Student: How does a nanobody grip a surface that mixes acidic, basic and nonpolar side chains across strands and helices? That is the problem at this site on phosphoserine phosphatase from Sorangium.

The target is: MTVAIGTACCVAAGEEIAGDEVVVVRQSPWVLIGLADGLGHGPHAAQAASAFCRYVEDHASMPIEDLLTGAGEQLASTRGAAAALLRIDESVGELEFSGVGNIAMKAITRTAMPSFCSAGILGRRVRRLRSFRFPISPGDVVLLHSDGISSGFDLGAFRDLDPEEMARRIVDAHKKSFDDATCVVAVVRDRGAA

The starting nanobody is: EVQLVESGGGLVQPGGSLRLSCAASGRIDSINRMGWYRQAPGKGRELVAGIRIFEGTTGYADSVKGRFTISRDNAKNTLYLQMNSLRPEDTAVYYCAFGRRYRPVLDGGYYDYWGQGTLVTVSS

A model of the two together, with the target as the first chain:
Amino acid sequence: MTVAIGTACCVAAGEEIAGDEVVVVRQSPWVLIGLADGLGHGPHAAQAASAFCRYVEDHASMPIEDLLTGAGEQLASTRGAAAALLRIDESVGELEFSGVGNIAMKAITRTAMPSFCSAGILGRRVRRLRSFRFPISPGDVVLLHSDGISSGFDLGAFRDLDPEEMARRIVDAHKKSFDDATCVVAVVRDRGAA
Amino acid sequence: EVQLVESGGGLVQPGGSLRLSCAASGRIDSINRMGWYRQAPGKGRELVAGIRIFEGTTGYADSVKGRFTISRDNAKNTLYLQMNSLRPEDTAVYYCAFGRRYRPVLDGGYYDYWGQGTLVTVSS
């Protein structure tokens, strides 16, 4: 199976720089997807989100709880962030999720994915990390979004769209006006879909 | 470090076509997005087309949609812009840009490397 990814973002009112950032690392047989939402808005939030993403890129083969712990150490000099990681093994069809703070995961999947983020602020104080593992199949849709997007929408309303268009439509329809809003969408496809 | 060189600009009549090329040298293994900007006389730079490398997802500004096509040649590390049905208002210096961050295809920020530009003039 292969994972097709799209993303969209909207900058907080009055800012020129988003405080959210998405990271994607592909290393066969897996893809790692992350979203960081730096505390506050503007350049300081962007600095925290960027530090998270750079750490993840540099250490992407580590277990995702270890990535969150290690990134937290790098963020100690920043305002901190909410952040989540998901790793999809494309060879066996497994998804692993872990996160801190108020990043949300939504899914349309064959198997329910009940999960949640650990309480806290990465780079500051984090409650015990937890990881969740789920099977994943072709046709499944999973997304991460920051708290700048309202959580009460129907992901199914966007299902037939290309991932980038899906992400864009979700942000346009459900963003909050005064916060950074970011969405990253993963669509699972059969192998051979380029 | 990545260096970008545009070519293919020139003078063309309205309704004509041009193909711009952007040759990249250096390490591009960390590049996630590529795009074409233009800057008309007296105006700011605007993103007209973008592509994300892995997915091949493309996006276009409304002013060029249906007329311009962005593409790349992975083997040659070259980005292209096919411009058809050219209009006088397409007259500008065109720049290619490469970005490391995983951003939306039409996000006009966060490009890290820029070419020097190639002039396109659309005139009778």

Tutor: Polar groups give up water on binding and need partners in return, while nonpolar ones need a close fit. All the structures and binding outcomes here come from a prediction model, not from measurement. Numbering runs sequentially along each chain, without an antibody scheme. Each step mutates the incumbent, the best design so far.

Student: The binder's Tyr110, in the CDR3 loop, hydrogen-bonds to the backbone of target Ala18. Does Tyr110Phe leave binding unchanged?

Tutor: Yes, predicted binding is about the same, and the starting design stays the incumbent. Lacking the hydroxyl, Phe110 loses that bond and rests against target Ile17, while binder Glu55 gains a hydrogen bond to the backbone of target Ile5. The gains may offset the loss.

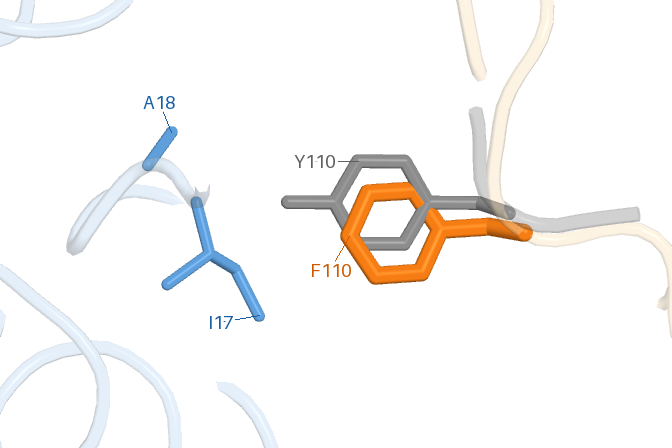
Tyr110Phe, with the old side chain in gray, the new one in orange, and target Ile17 and Ala18 in blue. The close-ups each come from a single predicted structure, whose polar contacts are dashed; the text goes by what most predictions agree on, which may be fewer bonds.

Student: Binder Ile53, in CDR2, has no lasting contact with the target, and Tyr110 still bonds to target Ala18. What does Ile53Arg + Tyr110Lys do to binding?

Tutor: It strengthens predicted binding, and both mutations enter the incumbent. Arg53 finds no stable partner either, and Lys110 only brushes target Glu21 and Ser50. The pose shifts, however: binder Asn32 bonds to the backbone of target Val24, and binder Glu55 engages target Ala4 and the Ile5 backbone, while binder Pro104 leaves target Cys9. Added positive charge may suit the site's acidic residues, but neither mutation can be credited alone.

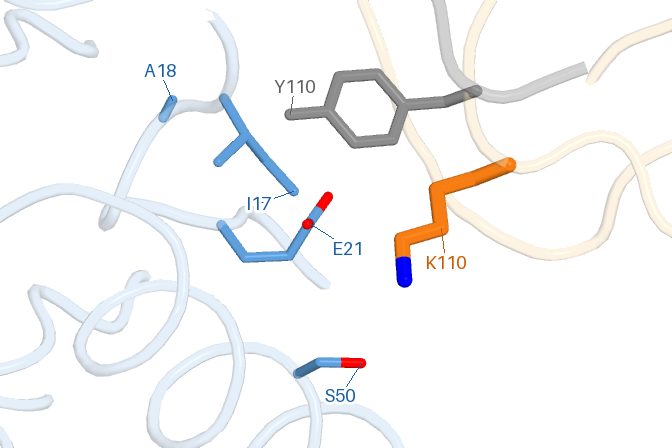
Tyr110Lys, with target Ile17, Ala18, Glu21 and Ser50.

Student: In CDR3, Arg101 now forms salt bridges with target Glu21 and Glu57, hydrogen-bonds to Ser50 and lies against Cys53. Binder Pro104 rests on target Thr7 and Ala8. How does Arg101Gly + Pro104Lys alter the way the binder recognises the target?

Tutor: Modelled recognition worsens sharply, so the incumbent stands. Gly101 hardly reaches target Glu57. Lys104 contacts target Cys9 and bonds to its backbone, but binder Glu55 loses its hold on target Ala4 and Ile5. Removing the arginine's network is a likely cost, though this step cannot separate the two mutations.

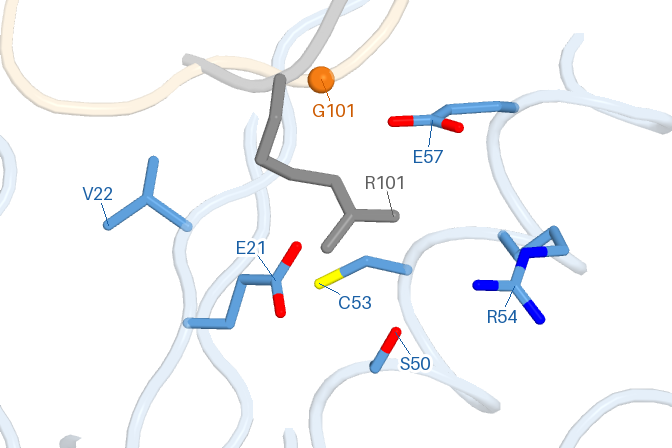
Arg101Gly, with target Glu21, Ser50, Cys53 and Glu57.

Student: Val105, also in CDR3, sits against target Glu164 and bonds to it through its own backbone. Should Val105Ile be considered a gain-of-binding variant?

Tutor: Yes, it gains binding in the prediction and becomes the incumbent. Ile105 still lies against Glu164, although the hydrogen bond is no longer seen. The extra carbon may improve the fit, but the contacts do not really explain the gain.

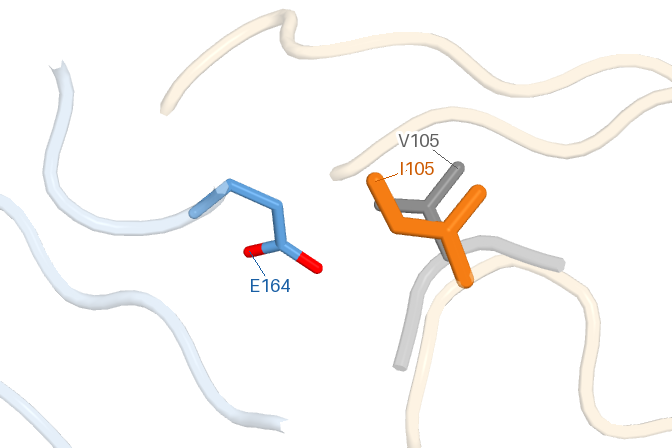
Val105Ile beside target Glu164.

Student: Back to binder Pro104, on the target strand at Thr7 and Ala8. Does Pro104Trp leave binding unchanged?

Tutor: No, computed binding goes down a long way, and proline stays. Trp104 lies against target Cys9 instead. Binder Arg52 and Arg103 gain hydrogen bonds to target Thr7, but binder Tyr102 loses its bond to the backbone of target Ile5. Replacing a compact, rigid residue with a bulky one probably changes how the loop sits.

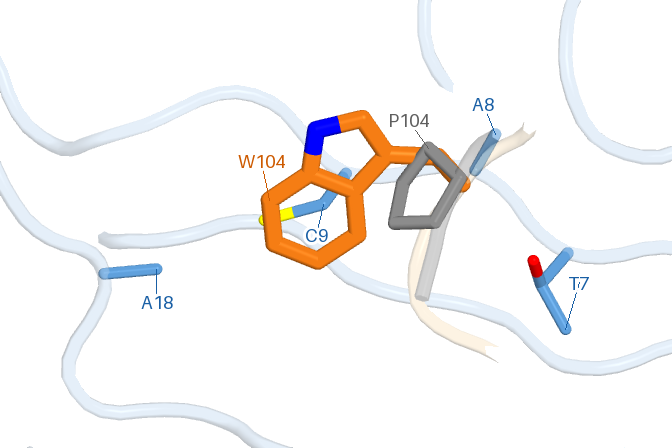
Pro104Trp, with target Thr7, Ala8, Cys9 and Ala18.

Student: Phe54, in CDR2, leans on target Arg26, and binder Arg101 bridges target Glu21 and Glu57. What does Phe54Trp + Arg101Asn do to binding?

Tutor: It greatly weakens predicted binding, and neither mutation is kept. Trp54 still leans on Arg26, whereas Asn101 makes no consistent contact. That points toward the short, neutral asparagine as the cause, although the tryptophan's own effect is unknown.

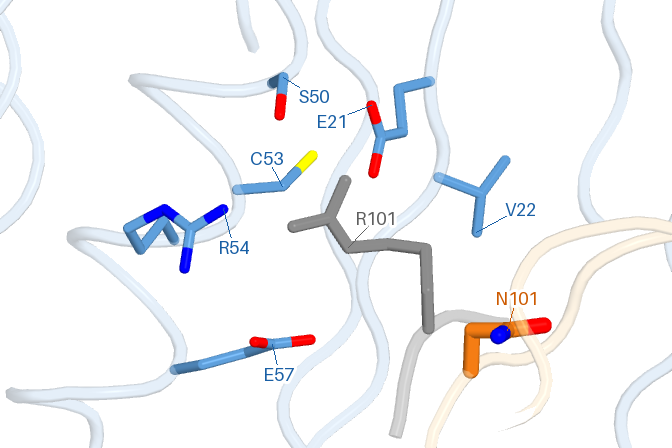
Arg101Asn, with target Glu21, Ser50, Cys53 and Glu57.

Student: Arg103, in CDR3, also forms a salt bridge with target Glu21. How does Arg103Glu alter recognition?

Tutor: Recognition is predicted to be much worse, so arginine remains. Glu103 loses the bridge and only grazes target Thr7. Other contacts go too, including the salt bridge from binder Arg100 to target Asp58. A carboxylate near Glu21 would be repelled, which may unsettle the neighbouring residues.

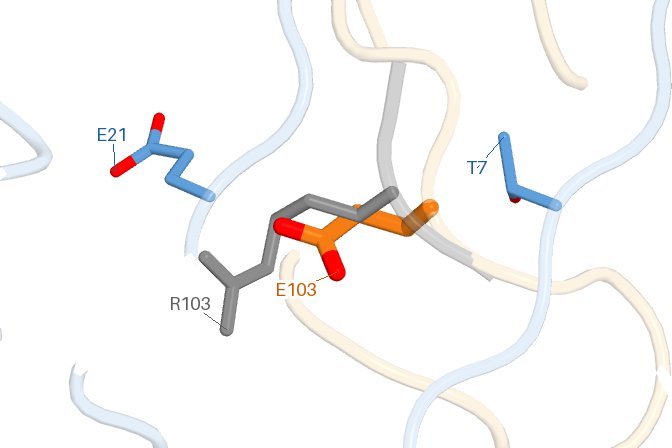
Arg103Glu, with target Thr7 and Glu21.

Student: Binder Pro104 still covers target Thr7 and Ala8. Should Pro104His be considered a gain-of-binding variant?

Tutor: No, it loses binding in the model and is set aside. His104 makes only glancing contact with target Thr7 and Glu164, and binder Glu55 and Ile105 both lose packing. As with tryptophan, the loop may miss proline's small size or its constraint on the backbone.

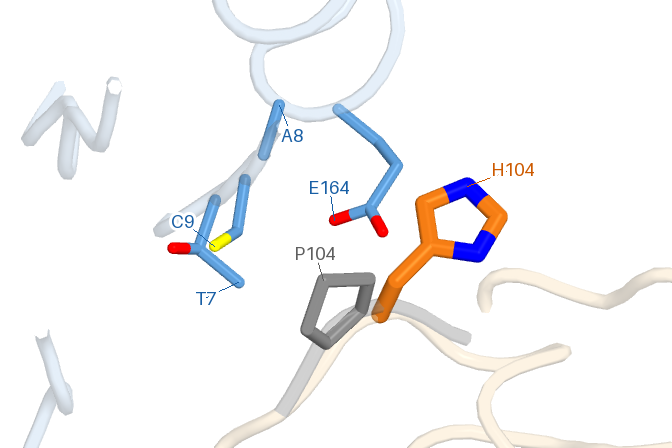
Pro104His, with target Thr7, Ala8, Cys9 and Glu164.

Student: Binder Arg101 reaches target Glu21, Ser50, Cys53 and Glu57. Does Arg101Lys, which keeps the charge, leave binding unchanged?

Tutor: No, predicted binding falls steeply, and the incumbent holds. Lys101 retains only the bridge to Glu21, and binder Arg100 loses its bridges to target Glu57 and Asp58. Charge alone seems insufficient. Arginine's broad, flat guanidinium group can span several partners more readily than lysine's single amino group.

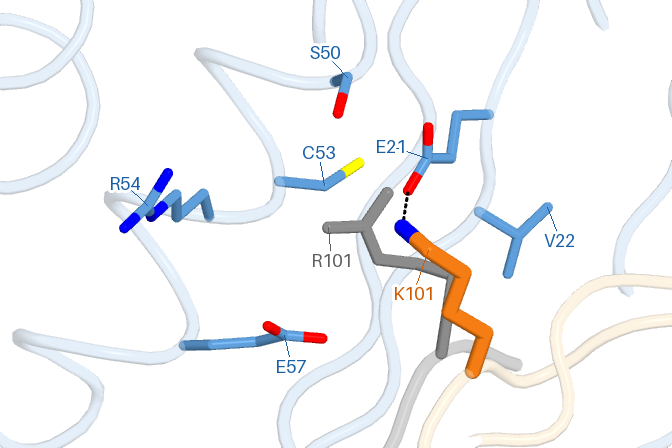
Arg101Lys, with target Glu21, Ser50, Cys53 and Glu57.

Student: Binder Arg103 pairs with target Glu21. What does a neutral replacement, Arg103Asn, do to binding?

Tutor: It weakens modelled binding and is not carried forward. Asn103 just skims target Thr7, and binder Arg101 loses its contacts with target Ser50 and Cys53. The drop is smaller than with glutamate, which fits the idea that losing the salt bridge has a cost and reversing the charge adds to it.

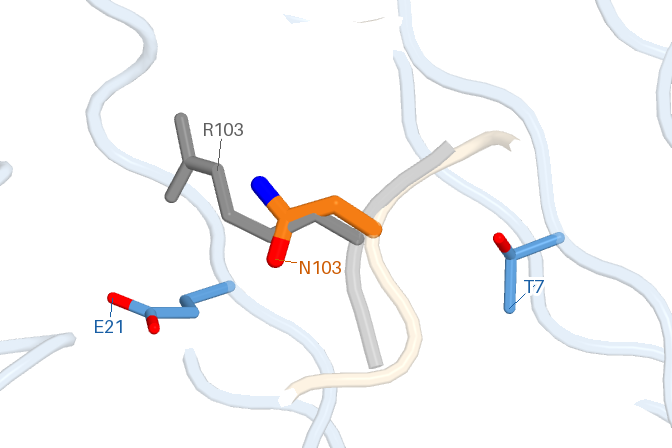
Arg103Asn, with target Thr7 and Glu21.

Student: Binder Arg101 links Glu21 on a target strand with Ser50, Cys53 and Glu57 on a target helix. How does Arg101Thr alter recognition?

Tutor: Computed recognition worsens greatly, so arginine stays. Thr101 scarcely reaches Glu21, and two neighbouring salt bridges disappear: binder Arg100 to target Glu57, and binder Arg103 to target Glu21. Threonine has neither the length nor the charge, and the wider losses suggest that Arg101 helps position its neighbours.

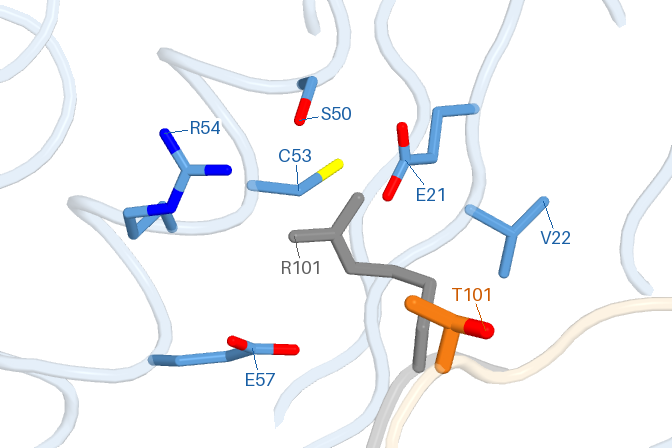
Arg101Thr, with target Glu21, Ser50, Cys53 and Glu57.

Student: Binder Arg100 bridges target Glu57 and Asp58, alongside Arg101's bridges to Glu21 and Glu57. Should Arg100His + Arg101Phe be considered a gain-of-binding variant?

Tutor: No, it suffers a large predicted loss of binding and is dropped. His100 is only just in contact with Glu57, and Phe101 lies against Glu21 with no charge to offer. Rings supply bulk, but apparently cannot replace the salt bridges on this acidic patch.

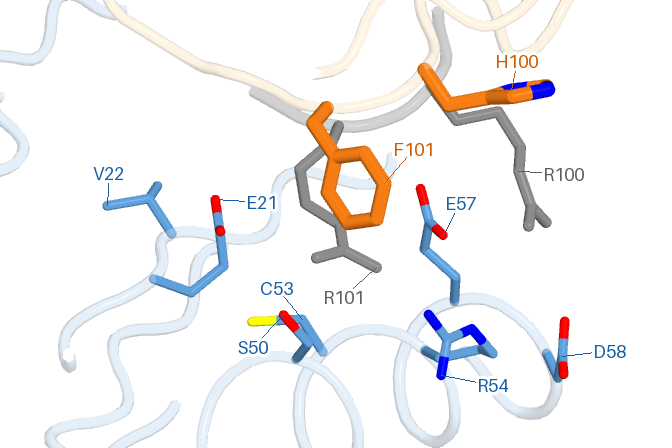
Arg100His + Arg101Phe, with target Glu21, Ser50, Cys53, Glu57 and Asp58.

Student: Tyr102, in CDR3, lies across target Ile5, Thr7, Val22 and Val24, and hydrogen-bonds to the Ile5 backbone. Does Tyr102Phe leave binding unchanged?

Tutor: No, predicted binding goes up, giving a new incumbent. Phe102 gives up the hydrogen bond but keeps the packing and adds target Gly6. The hydroxyl's bond may not have repaid the cost of taking it out of water, and the plain ring may settle better on this largely nonpolar surface.

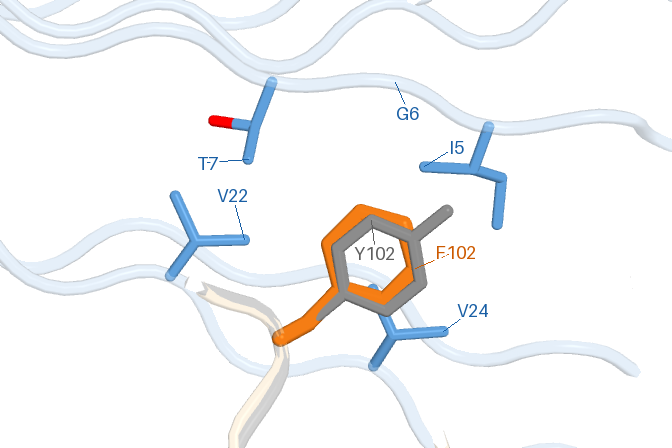
Tyr102Phe, with target Ile5, Gly6, Thr7, Val22 and Val24.

Student: Glu55, in CDR2, rests on target Ala4 and Ile5, bonds to the Ile5 backbone and forms a salt bridge with target Arg26. What does Glu55Asp do to binding?

Tutor: It severely weakens binding in the prediction, so glutamate is retained. Asp55 has only a faint contact with Ile5, and both the bridge and the hydrogen bond are gone. The charge is identical, so reach is the likely issue: aspartate is one methylene shorter.

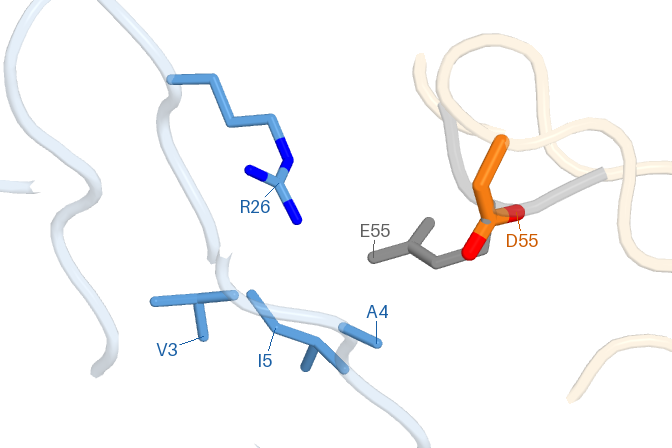
Glu55Asp, with target Val3, Ala4, Ile5 and Arg26.

Student: Binder Arg100 pairs with target Glu57 and Asp58, and binder Phe102 covers target Ile5, Gly6, Thr7, Val22 and Val24. How does Arg100Asp + Phe102Leu alter recognition?

Tutor: Modelled recognition becomes far worse, and the incumbent stands. Asp100 has no settled contact with the target, and Leu102 no longer covers Ile5 or Gly6. Repulsion from the acidic patch and reduced packing could both contribute, but their shares cannot be separated.

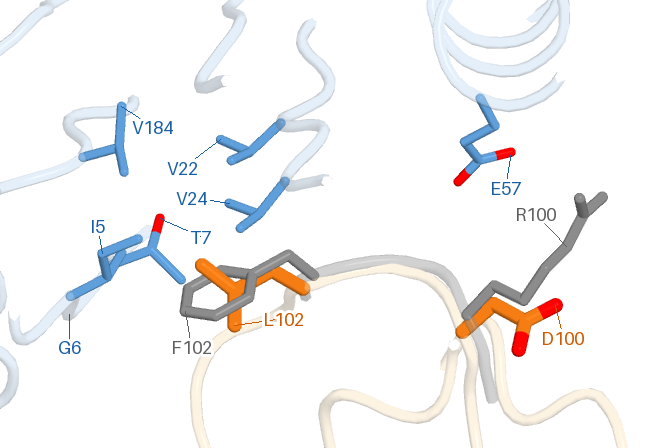
Arg100Asp + Phe102Leu, with target Ile5, Gly6, Thr7, Val22, Val24 and Glu57.

Student: Which design comes out best overall?

Tutor: The one carrying Ile53Arg + Tyr102Phe + Val105Ile + Tyr110Lys. Its predicted binding is far better than the starting design's, and its interface is modelled with confidence.

Its sequence is: EVQLVESGGGLVQPGGSLRLSCAASGRIDSINRMGWYRQAPGKGRELVAGIRRFEGTTGYADSVKGRFTISRDNAKNTLYLQMNSLRPEDTAVYYCAFGRRFRPILDGGKYDYWGQGTLVTVSS

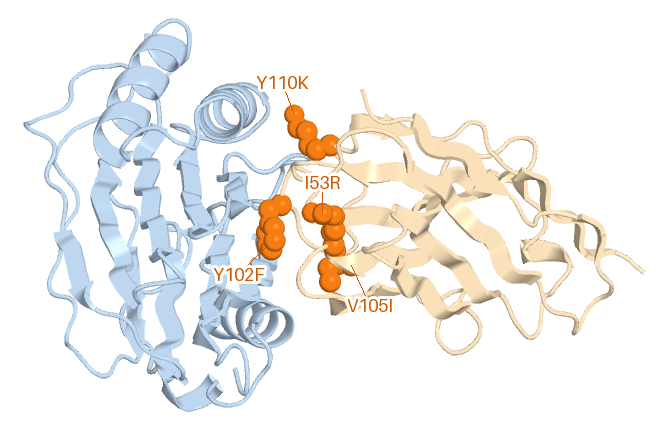
The whole final complex, with the target in pale blue, the binder in pale orange and the side chains that differ from the start as orange spheres.

Student: So what does this target want from a binder?

Tutor: The predictions favor arginines at binder positions 100, 101 and 103, facing target Glu21, Glu57 and Asp58. The case is clearest at 101, where even lysine falls well short, while 100 is only ever changed in pairs. Against the target's strands, they favor phenylalanine over tyrosine at 102 and a compact proline at 104. Isoleucine is preferred to valine at 105, beside target Glu164, which binder Arg52 and Thr57 also contact.

In CDR2, they favor a glutamate at 55, long enough to reach target Arg26 and the Ile5 backbone. Binder Arg53 and Lys110 are supported only as a pair, with Lys110 ending up bonded to target Ser50 but near the like charge of target Arg54. The things to avoid are replacing those CDR3 arginines with neutral or acidic residues, putting a large side chain at 104, and shortening the acid at 55.